# A nanobody against crystal protein ET79

The target is crystal protein ET79 from Bacteroidota, or possibly one domain of it.

Target sequence: MARSVKMTVNNNTGKVLKLRPQEPVHGKFTSGPPATIEASGSWTCTTRTGGSYGPEGTVTYETDGGNTTVEFYYNHPVGSGASSYRVSANPSDSMGYEIKGSFKGHDQNITFELYPIS

Starting nanobody, numbered sequentially along its chain: EVQLQASGGGLVQAGGSLRLSCAASGSFDSINVMAWYRQSPGKERELVAKSFRSYKKYADSVKGRFTISNDAAKNTVDLQMNSLKPEDTAVYYCNANVQYYTGTGQRAEDVWGQGTQVTVSS

Co-folded model of the target and the binder:
Amino acid sequence: MARSVKMTVNNNTGKVLKLRPQEPVHGKFTSGPPATIEASGSWTCTTRTGGSYGPEGTVTYETDGGNTTVEFYYNHPVGSGASSYRVSANPSDSMGYEIKGSFKGHDQNITFELYPIS
Amino acid sequence: EVQLQASGGGLVQAGGSLRLSCAASGSFDSINVMAWYRQSPGKERELVAKSFRSYKKYADSVKGRFTISNDAAKNTVDLQMNSLKPEDTAVYYCNANVQYYTGTGQRAEDVWGQGTQVTVSS
């Protein structure tokens, strides 16, 4: 069965995020990650035609002239495996986050909310 | 399982004050954000205030009148509501975004309290 994940980043940090281009580990982008995220941006990864794996990968953005990164991990496997998502900032205390969504179904809609740290 | 226990609602005259309190208890890996939402009859639930450490966000309609505060050590969030108006009448819901490890990543869950009625009379 085909799987898709639309991922939306809502950026409340007050900083512009710039994409470090990456390809998904599994699946394909049907809507690729935007080159920059000011307030909001999104991308969609889906199962490749004829593929055996659901969407999986990372999308990494940078800010502060490259001194701060944030990585968005997604994994929406085919079959009965649970979906999994992660936000990893480096430095780890450079921003806060929420991960929102139902985490159920074949076509998932996941939101990453980012927050500044004082 | 995470539970949110909210308190502090009630009936108050316009211009009055109320303080809402909410505490999270249970088993979880982390809570990054706690918030207050409200819902009036016939309207969608709306954000009132959100707190992440020193970062606070308020709905425009409550700025200057409401103050959100959190205690990360106790996993609590409070909402001080001053200069209340009849338009603030709603059911107020506490919300927490709770994280769990899943091996290579995390799963999130939005946890909601039962709601507490705030009624502001003219």

All structures and binding effects here are predicted by computation, and none has been measured.

## The binder's CDR2 and CDR3

Problem: The starting binder is our incumbent, and with no reliable placement on the target it has no contacts to consult. Do Y55->G in CDR2 and G105->L in CDR3 undermine its prospects?

Solution: Yes, predicted binding is worse, and both mutations are dropped. The mutant also lacks a reliable placement, so contacts cannot tell us why.

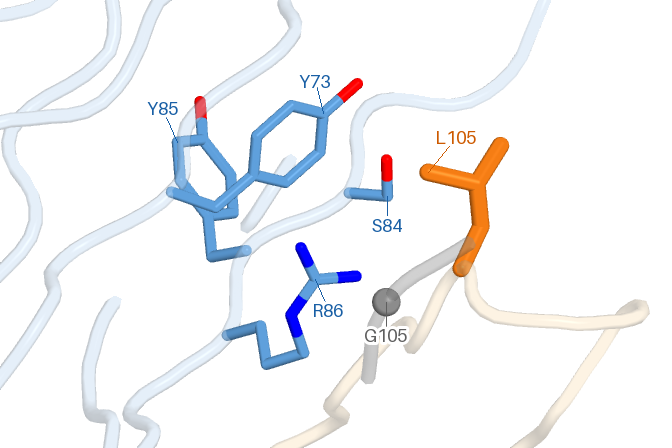
G105->L near target Y73, S84, Y85 and R86, with the old side chain gray, the new one orange and target residues blue. Here and below, any dashes link polar atoms that lie close in one sampled model; the discussion ignores those that don't recur across predictions.

Problem: Do R53->V in CDR2 and N97->D in CDR3, again at positions with no known contacts, make a better or a worse binder?

Solution: A worse one, by prediction. Both make the binder more negative, but without a trustworthy complex we cannot blame charge. The incumbent stays.

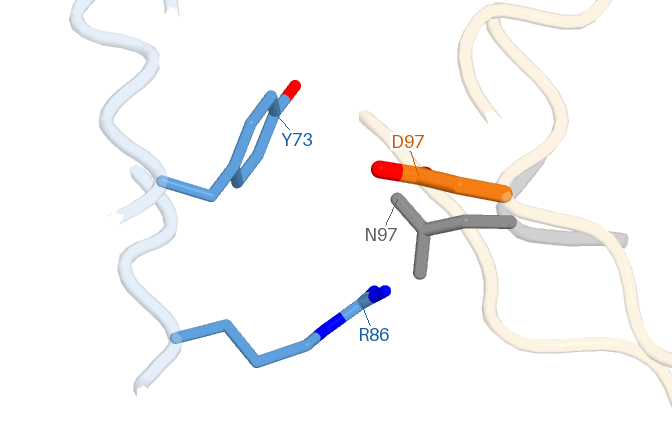
N97->D near target Y73 and R86, with the old binder laid onto the new pose.

Problem: Could S54->E in CDR2, with T104->E and A108->S in CDR3, cost the still unplaced binder some grip?

Solution: No, the predicted grip stays about the same. E54 hydrogen-bonds to target S118, S108 grazes target I99, and E104 finds no lasting partner. These contacts bring no clear gain, and none of the mutations is kept.

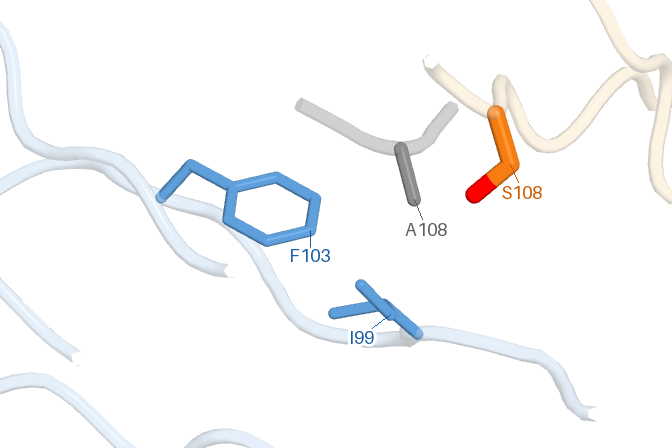
A108->S with target I99 and F103.

Problem: Neither F52 in CDR2 nor A108 has an established partner. Do F52->W and A108->N make the binder stick better?

Solution: No, they make predicted binding worse and are discarded. Both add bulk, but the binding mode is too uncertain to show whether crowding is responsible.

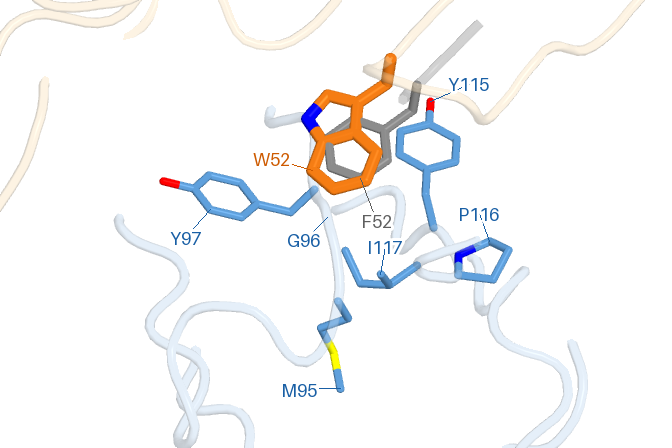
F52->W with target M95, G96, Y97, Y115, P116 and I117.

Problem: Do Q106->W and A108->S, both at CDR3 positions without established contacts, undermine the incumbent?

Solution: No, predicted binding improves greatly, and this mutant becomes the incumbent. W106 packs against target R86, while its backbone hydrogen-bonds to target S84 and the backbone of target Y85. S108 rests on target I99 and hydrogen-bonds to its backbone.

A broad indole ring suits arginine's long, flat-ended side chain and may steady CDR3 along this strand. S108 has appeared before without a gain, which points toward W106, but neither mutation is tested alone.

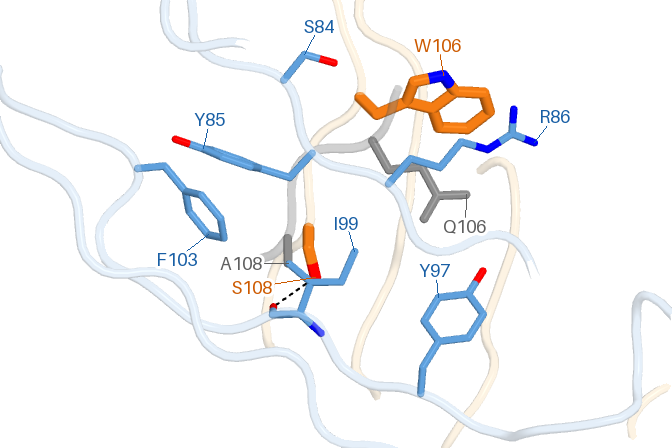
Q106->W and A108->S with target S84, Y85, R86, Y97, I99 and F103.

## CDR1, CDR2 and the target's C-terminal end

Problem: In CDR1, S30 brushes target Y97, and V33 packs against target E98 and Y115. Do S30->D and V33->A make a better or a worse binder?

Solution: A far worse one in the prediction, with no dependable placement. In this setting, adding a charge while trimming a packed side chain may unsettle CDR1. We keep neither.

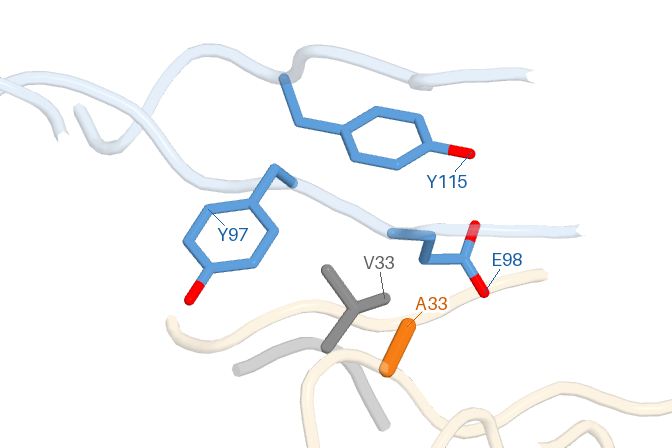
V33->A with target Y97, E98 and Y115.

Problem: Binder Y55 lies against target Y115, P116 and S118 and pairs backbones with target I117. W106 holds target S84 through R86. Could Y55->S and W106->Q cost some grip?

Solution: Yes, the predicted grip loosens sharply, and the complex becomes uncertain. Small or flexible polar side chains probably cannot replace the packing of these rings, though we cannot divide the blame. The incumbent stands.

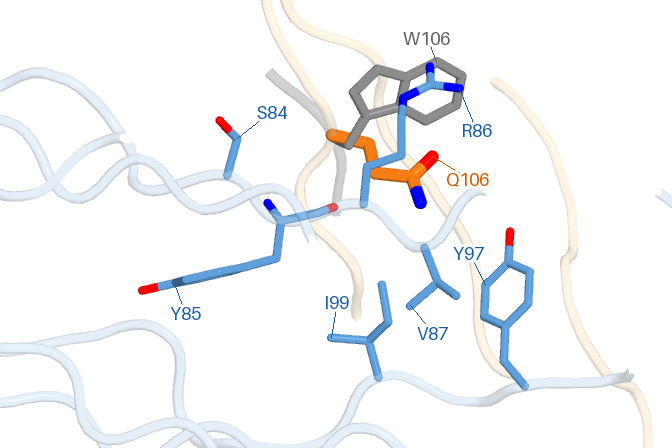
W106->Q with target S84, Y85, R86, V87, Y97 and I99.

Problem: Binder F52 packs against target M95, G96, P116 and I117. S54 touches target S118, Y55 covers target Y115, P116 and S118, and both pair backbones with target I117. Do F52->V, S54->A and Y55->F make the binder stick better?

Solution: Yes, predicted binding improves, and all three carry forward. V52 now sits against target Y115, A54 keeps serine's contacts, and F55 adds packing on target I117 while preserving the backbone pairing. A smaller residue at 52 and the loss of hydroxyls may let CDR2 settle more snugly, but the credit belongs to the set.

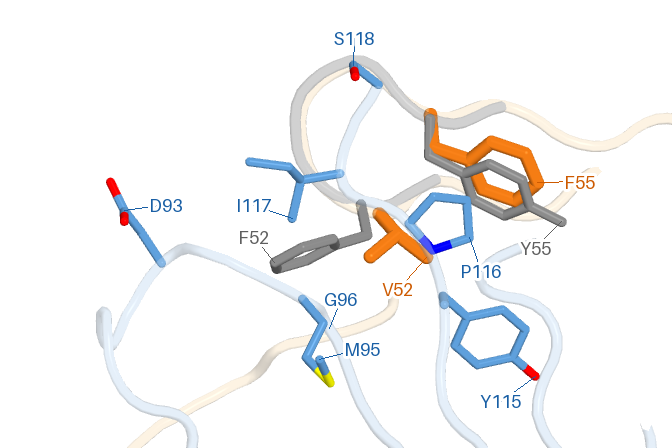
Y55->F and F52->V with target D93, M95, G96 and Y115 through S118.

## The base of CDR3 and the neighbouring loops

Problem: Binder V52 touches target Y115. D110 in CDR3 packs against and forms a salt bridge with target K100, close to the like charge of target E98. Do V52->I and D110->P undermine the incumbent?

Solution: Yes, severely: the prediction no longer places the binder reliably, and we drop both. Proline removes the charge and constrains the backbone, while isoleucine may crowd CDR2. Either could be responsible.

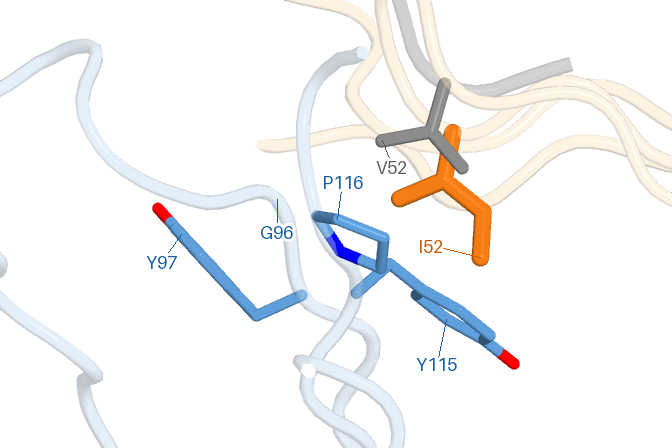
V52->I with target G96, Y97, Y115 and P116, the mutant laid onto the earlier design's pose.

Problem: Does D110->E alone, which keeps the negative charge that faces target K100, make a better or a worse binder?

Solution: A far worse one by prediction, with no settled position on the target. Charge alone evidently does not suffice. The extra methylene may misplace the carboxylate or disturb the base of the loop, so D110 stays.

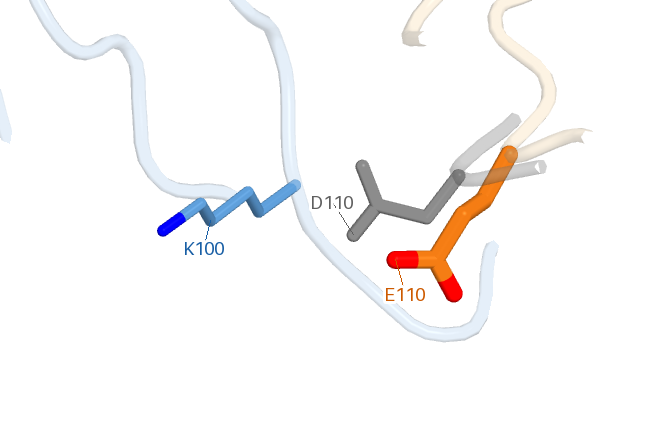
D110->E with target K100.

Problem: Binder R53 lies against target D93 and I117, and binder Q99 against target Y97. Could R53->Y and Q99->F cost some grip?

Solution: Yes, much of the predicted grip goes, along with any clear binding mode. Rigid rings may fit poorly where flexible polar chains lay, and a positive charge near target D93 is lost. Both are rejected.

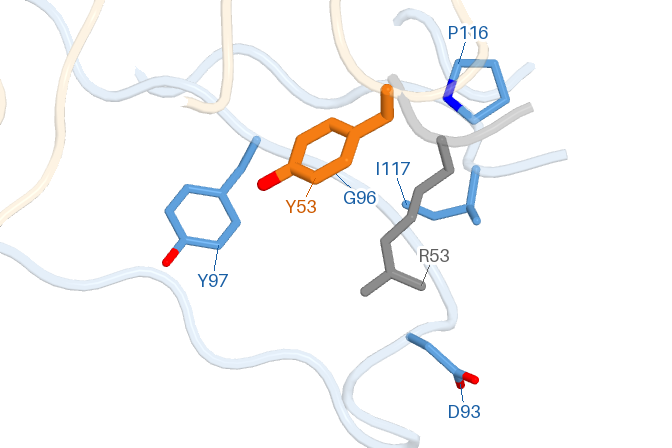
R53->Y with target D93, G96, Y97, P116 and I117.

Problem: Binder S30 still only skims target Y97. Does S30->D on its own make the binder stick better?

Solution: No, predicted binding is far worse, and the placement becomes unreliable. So faint a contact hardly explains this. Aspartate seems not to suit CDR1 as it now stands, and the incumbent keeps serine.

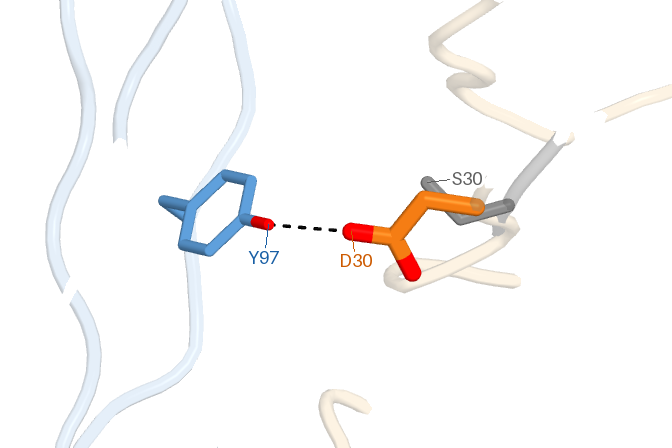
S30->D with target Y97.

Problem: Binder F55 spans target Y115 through S118, and W106 meets target S84 through R86. Do F55->Y and W106->S undermine what the incumbent does well?

Solution: Yes, the predicted loss is large, and no dependable complex remains. Tyrosine at 55 has supported a well-placed binder before, so losing tryptophan is the likelier cause, although the pair cannot prove it. Neither is kept.

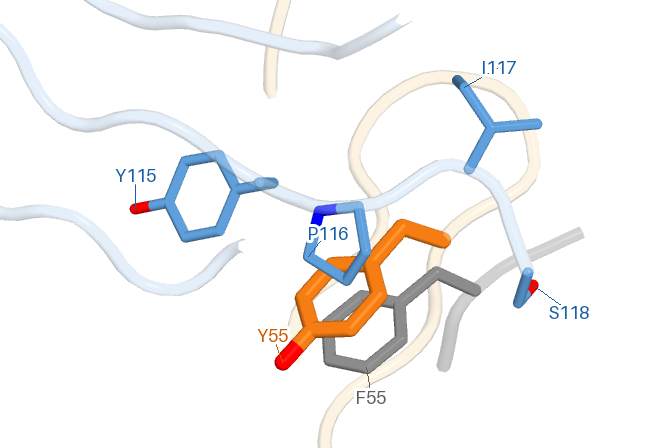
F55->Y with target Y115, P116, I117 and S118.

Problem: Binder N95 lightly touches target E98. Binder N97 packs against that glutamate and hydrogen-bonds to the backbone of target I99. Do N95->G and N97->Y make a better or a worse binder?

Solution: A far worse one, with no trustworthy placement in the model. Tyrosine is probably too large to reproduce asparagine's hydrogen bond, and glycine may loosen the loop's base. The incumbent stays.

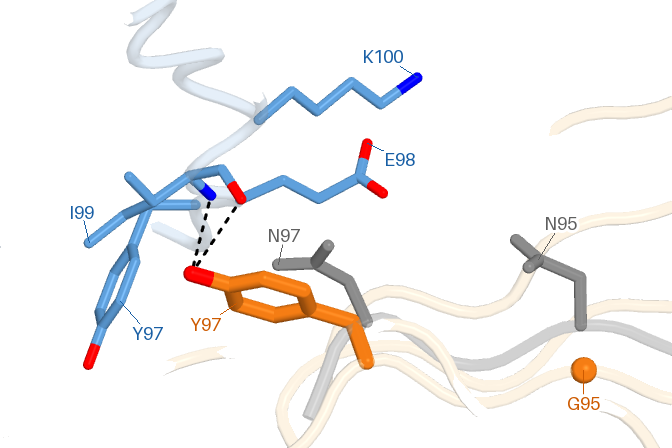
N97->Y and N95->G with target Y97, E98, I99 and K100.

Problem: Could F55->Y, against target Y115 through S118, and N97->M, against target E98 and I99, cost some grip?

Solution: Yes, the predicted grip weakens greatly, leaving the binding mode unresolved. Methionine has no amide to offer the target's backbone, a plausible cause, though the added hydroxyl at 55 may contribute. We discard both.

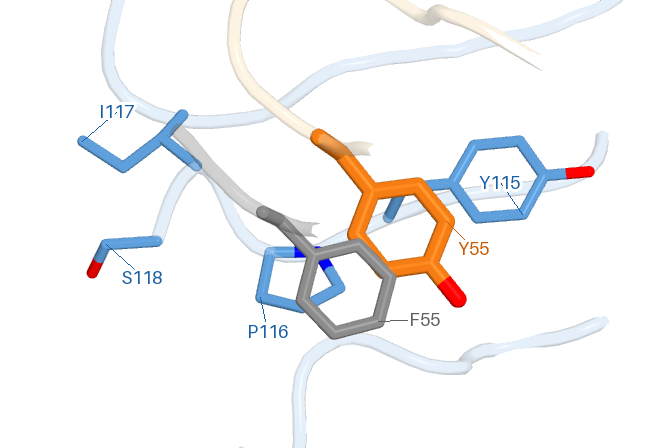
F55->Y with target Y115, P116, I117 and S118.

## CDR1 and CDR3

Problem: The incumbent's CDR2 now carries V52, A54 and F55. S30 grazes target Y97, and V33 packs against target E98 and Y115. Do S30->D and V33->A make this binder stick better?

Solution: Yes, predicted binding improves, and this mutant becomes the incumbent. D30 forms a salt bridge with target R86, and A33 still touches target E98. Binder Q99 leaves target Y97 to hydrogen-bond with target R86 and the backbone of Y85, while V52 gains target G96. A54 loses its backbone pairing with target I117, and F55 its packing there.

The same pair hurts with the earlier CDR2, and D30 alone hurts with this one. Perhaps alanine and the revised CDR2 together let the binder shift into a position that accommodates aspartate.

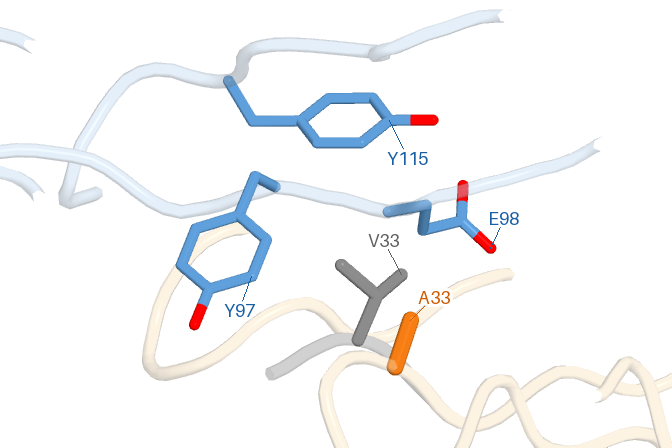
V33->A with target Y97, E98 and Y115.

Problem: Does D30->Q, replacing the binder's salt-bridge partner for target R86, undermine the incumbent?

Solution: No, it keeps pace in the prediction. Q30 hydrogen-bonds to target Y97, and S108 gains a hydrogen bond to the backbone of target I99, while binder Q99 loses its bond to target R86. These exchanges seem to balance, so the salt bridge appears dispensable. With no gain, D30 stays.

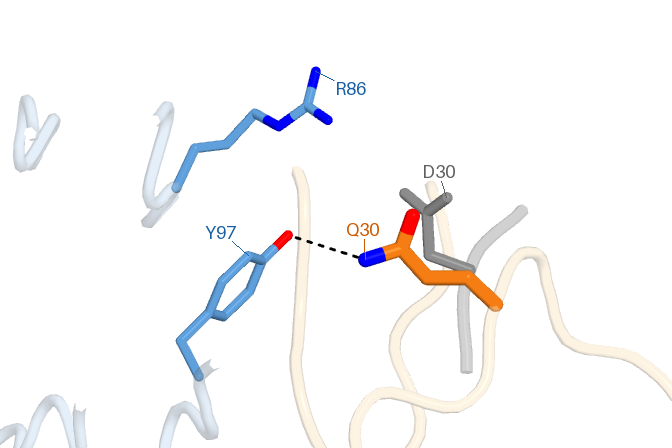
D30->Q with target R86 and Y97.

Problem: Binder N97 contacts target E98 and the backbone of I99, and W106 lies along target S84 through R86. Do N97->I and W106->Q make a better or a worse binder?

Solution: A far worse one by prediction, and no longer reliably placed. Isoleucine cannot make asparagine's hydrogen bond, and glutamine lacks tryptophan's broad face. Either loss could unseat CDR3, and both mutations are dropped.

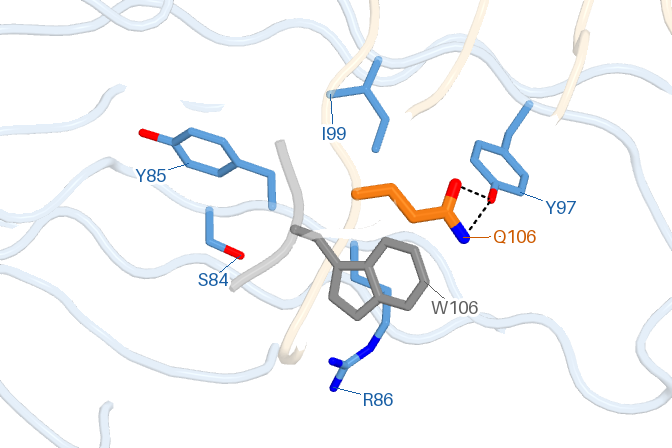
W106->Q with target S84, Y85, R86, Y97 and I99.

Problem: Binder Y100 in CDR3 has no persistent contact with the target. Could Y100->R cost some grip?

Solution: No, the predicted grip tightens, and the mutation is kept. R100 has no persistent partner either, and S108 loses its packing on target I99. The contacts do not explain the gain, though an effect on loop shape or overall charge is possible.

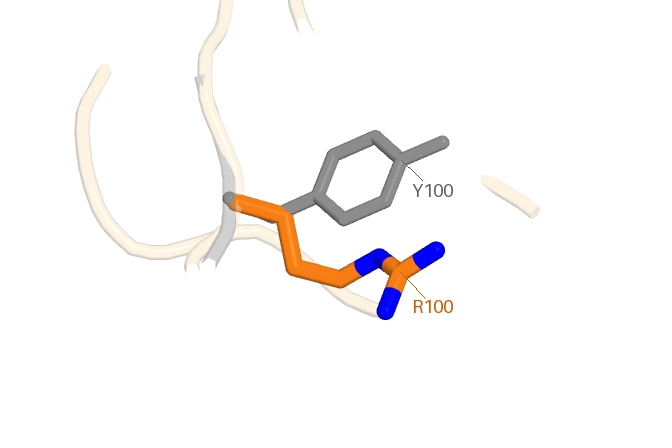
Y100->R, with no target residue close enough to be drawn.

## The whole interface

The best design combines S30->D, V33->A, F52->V, S54->A, Y55->F, Y100->R, Q106->W and A108->S. It is predicted to bind far better than the start, through a confidently modelled interface.

Its sequence: EVQLQASGGGLVQAGGSLRLSCAASGSFDDINAMAWYRQSPGKERELVAKSVRAFKKYADSVKGRFTISNDAAKNTVDLQMNSLKPEDTAVYYCNANVQRYTGTGWRSEDVWGQGTQVTVSS

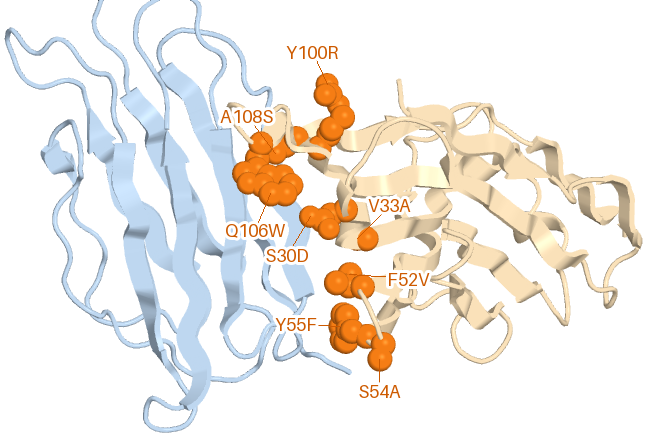
The whole final complex, with the target pale blue, the binder pale orange and side chains that differ from the start as orange spheres.

At target S84 through R86, the predictions favor a broad aromatic side chain at binder 106 and a flexible hydrogen-bonding one such as Q99. Aspartate or glutamine serves at binder 30, with aspartate helping only alongside A33 and the revised CDR2.

At target Y115 through S118, they favor compact nonpolar residues at binder 52 and 54, and a ring at 55, whose backbone pairs with target I117. Nearby, binder R53 packs on target I117 and hydrogen-bonds to the backbone of target S92.

At target E98 through K100, they favor short polar side chains. Binder N97 reaches the backbone of target I99, and binder K50 forms a salt bridge with target E98. Aspartate is preferred to glutamate at binder 110, even though its salt bridge to target K100 is absent from the final model. Away from direct contact, arginine is preferred to tyrosine at binder 100.

The predictions argue against lengthening D110 and against replacing binder N97 or W106 or enlarging position 52, although those last three are only tested alongside other mutations. They also caution against judging a CDR1 mutation apart from its neighbours.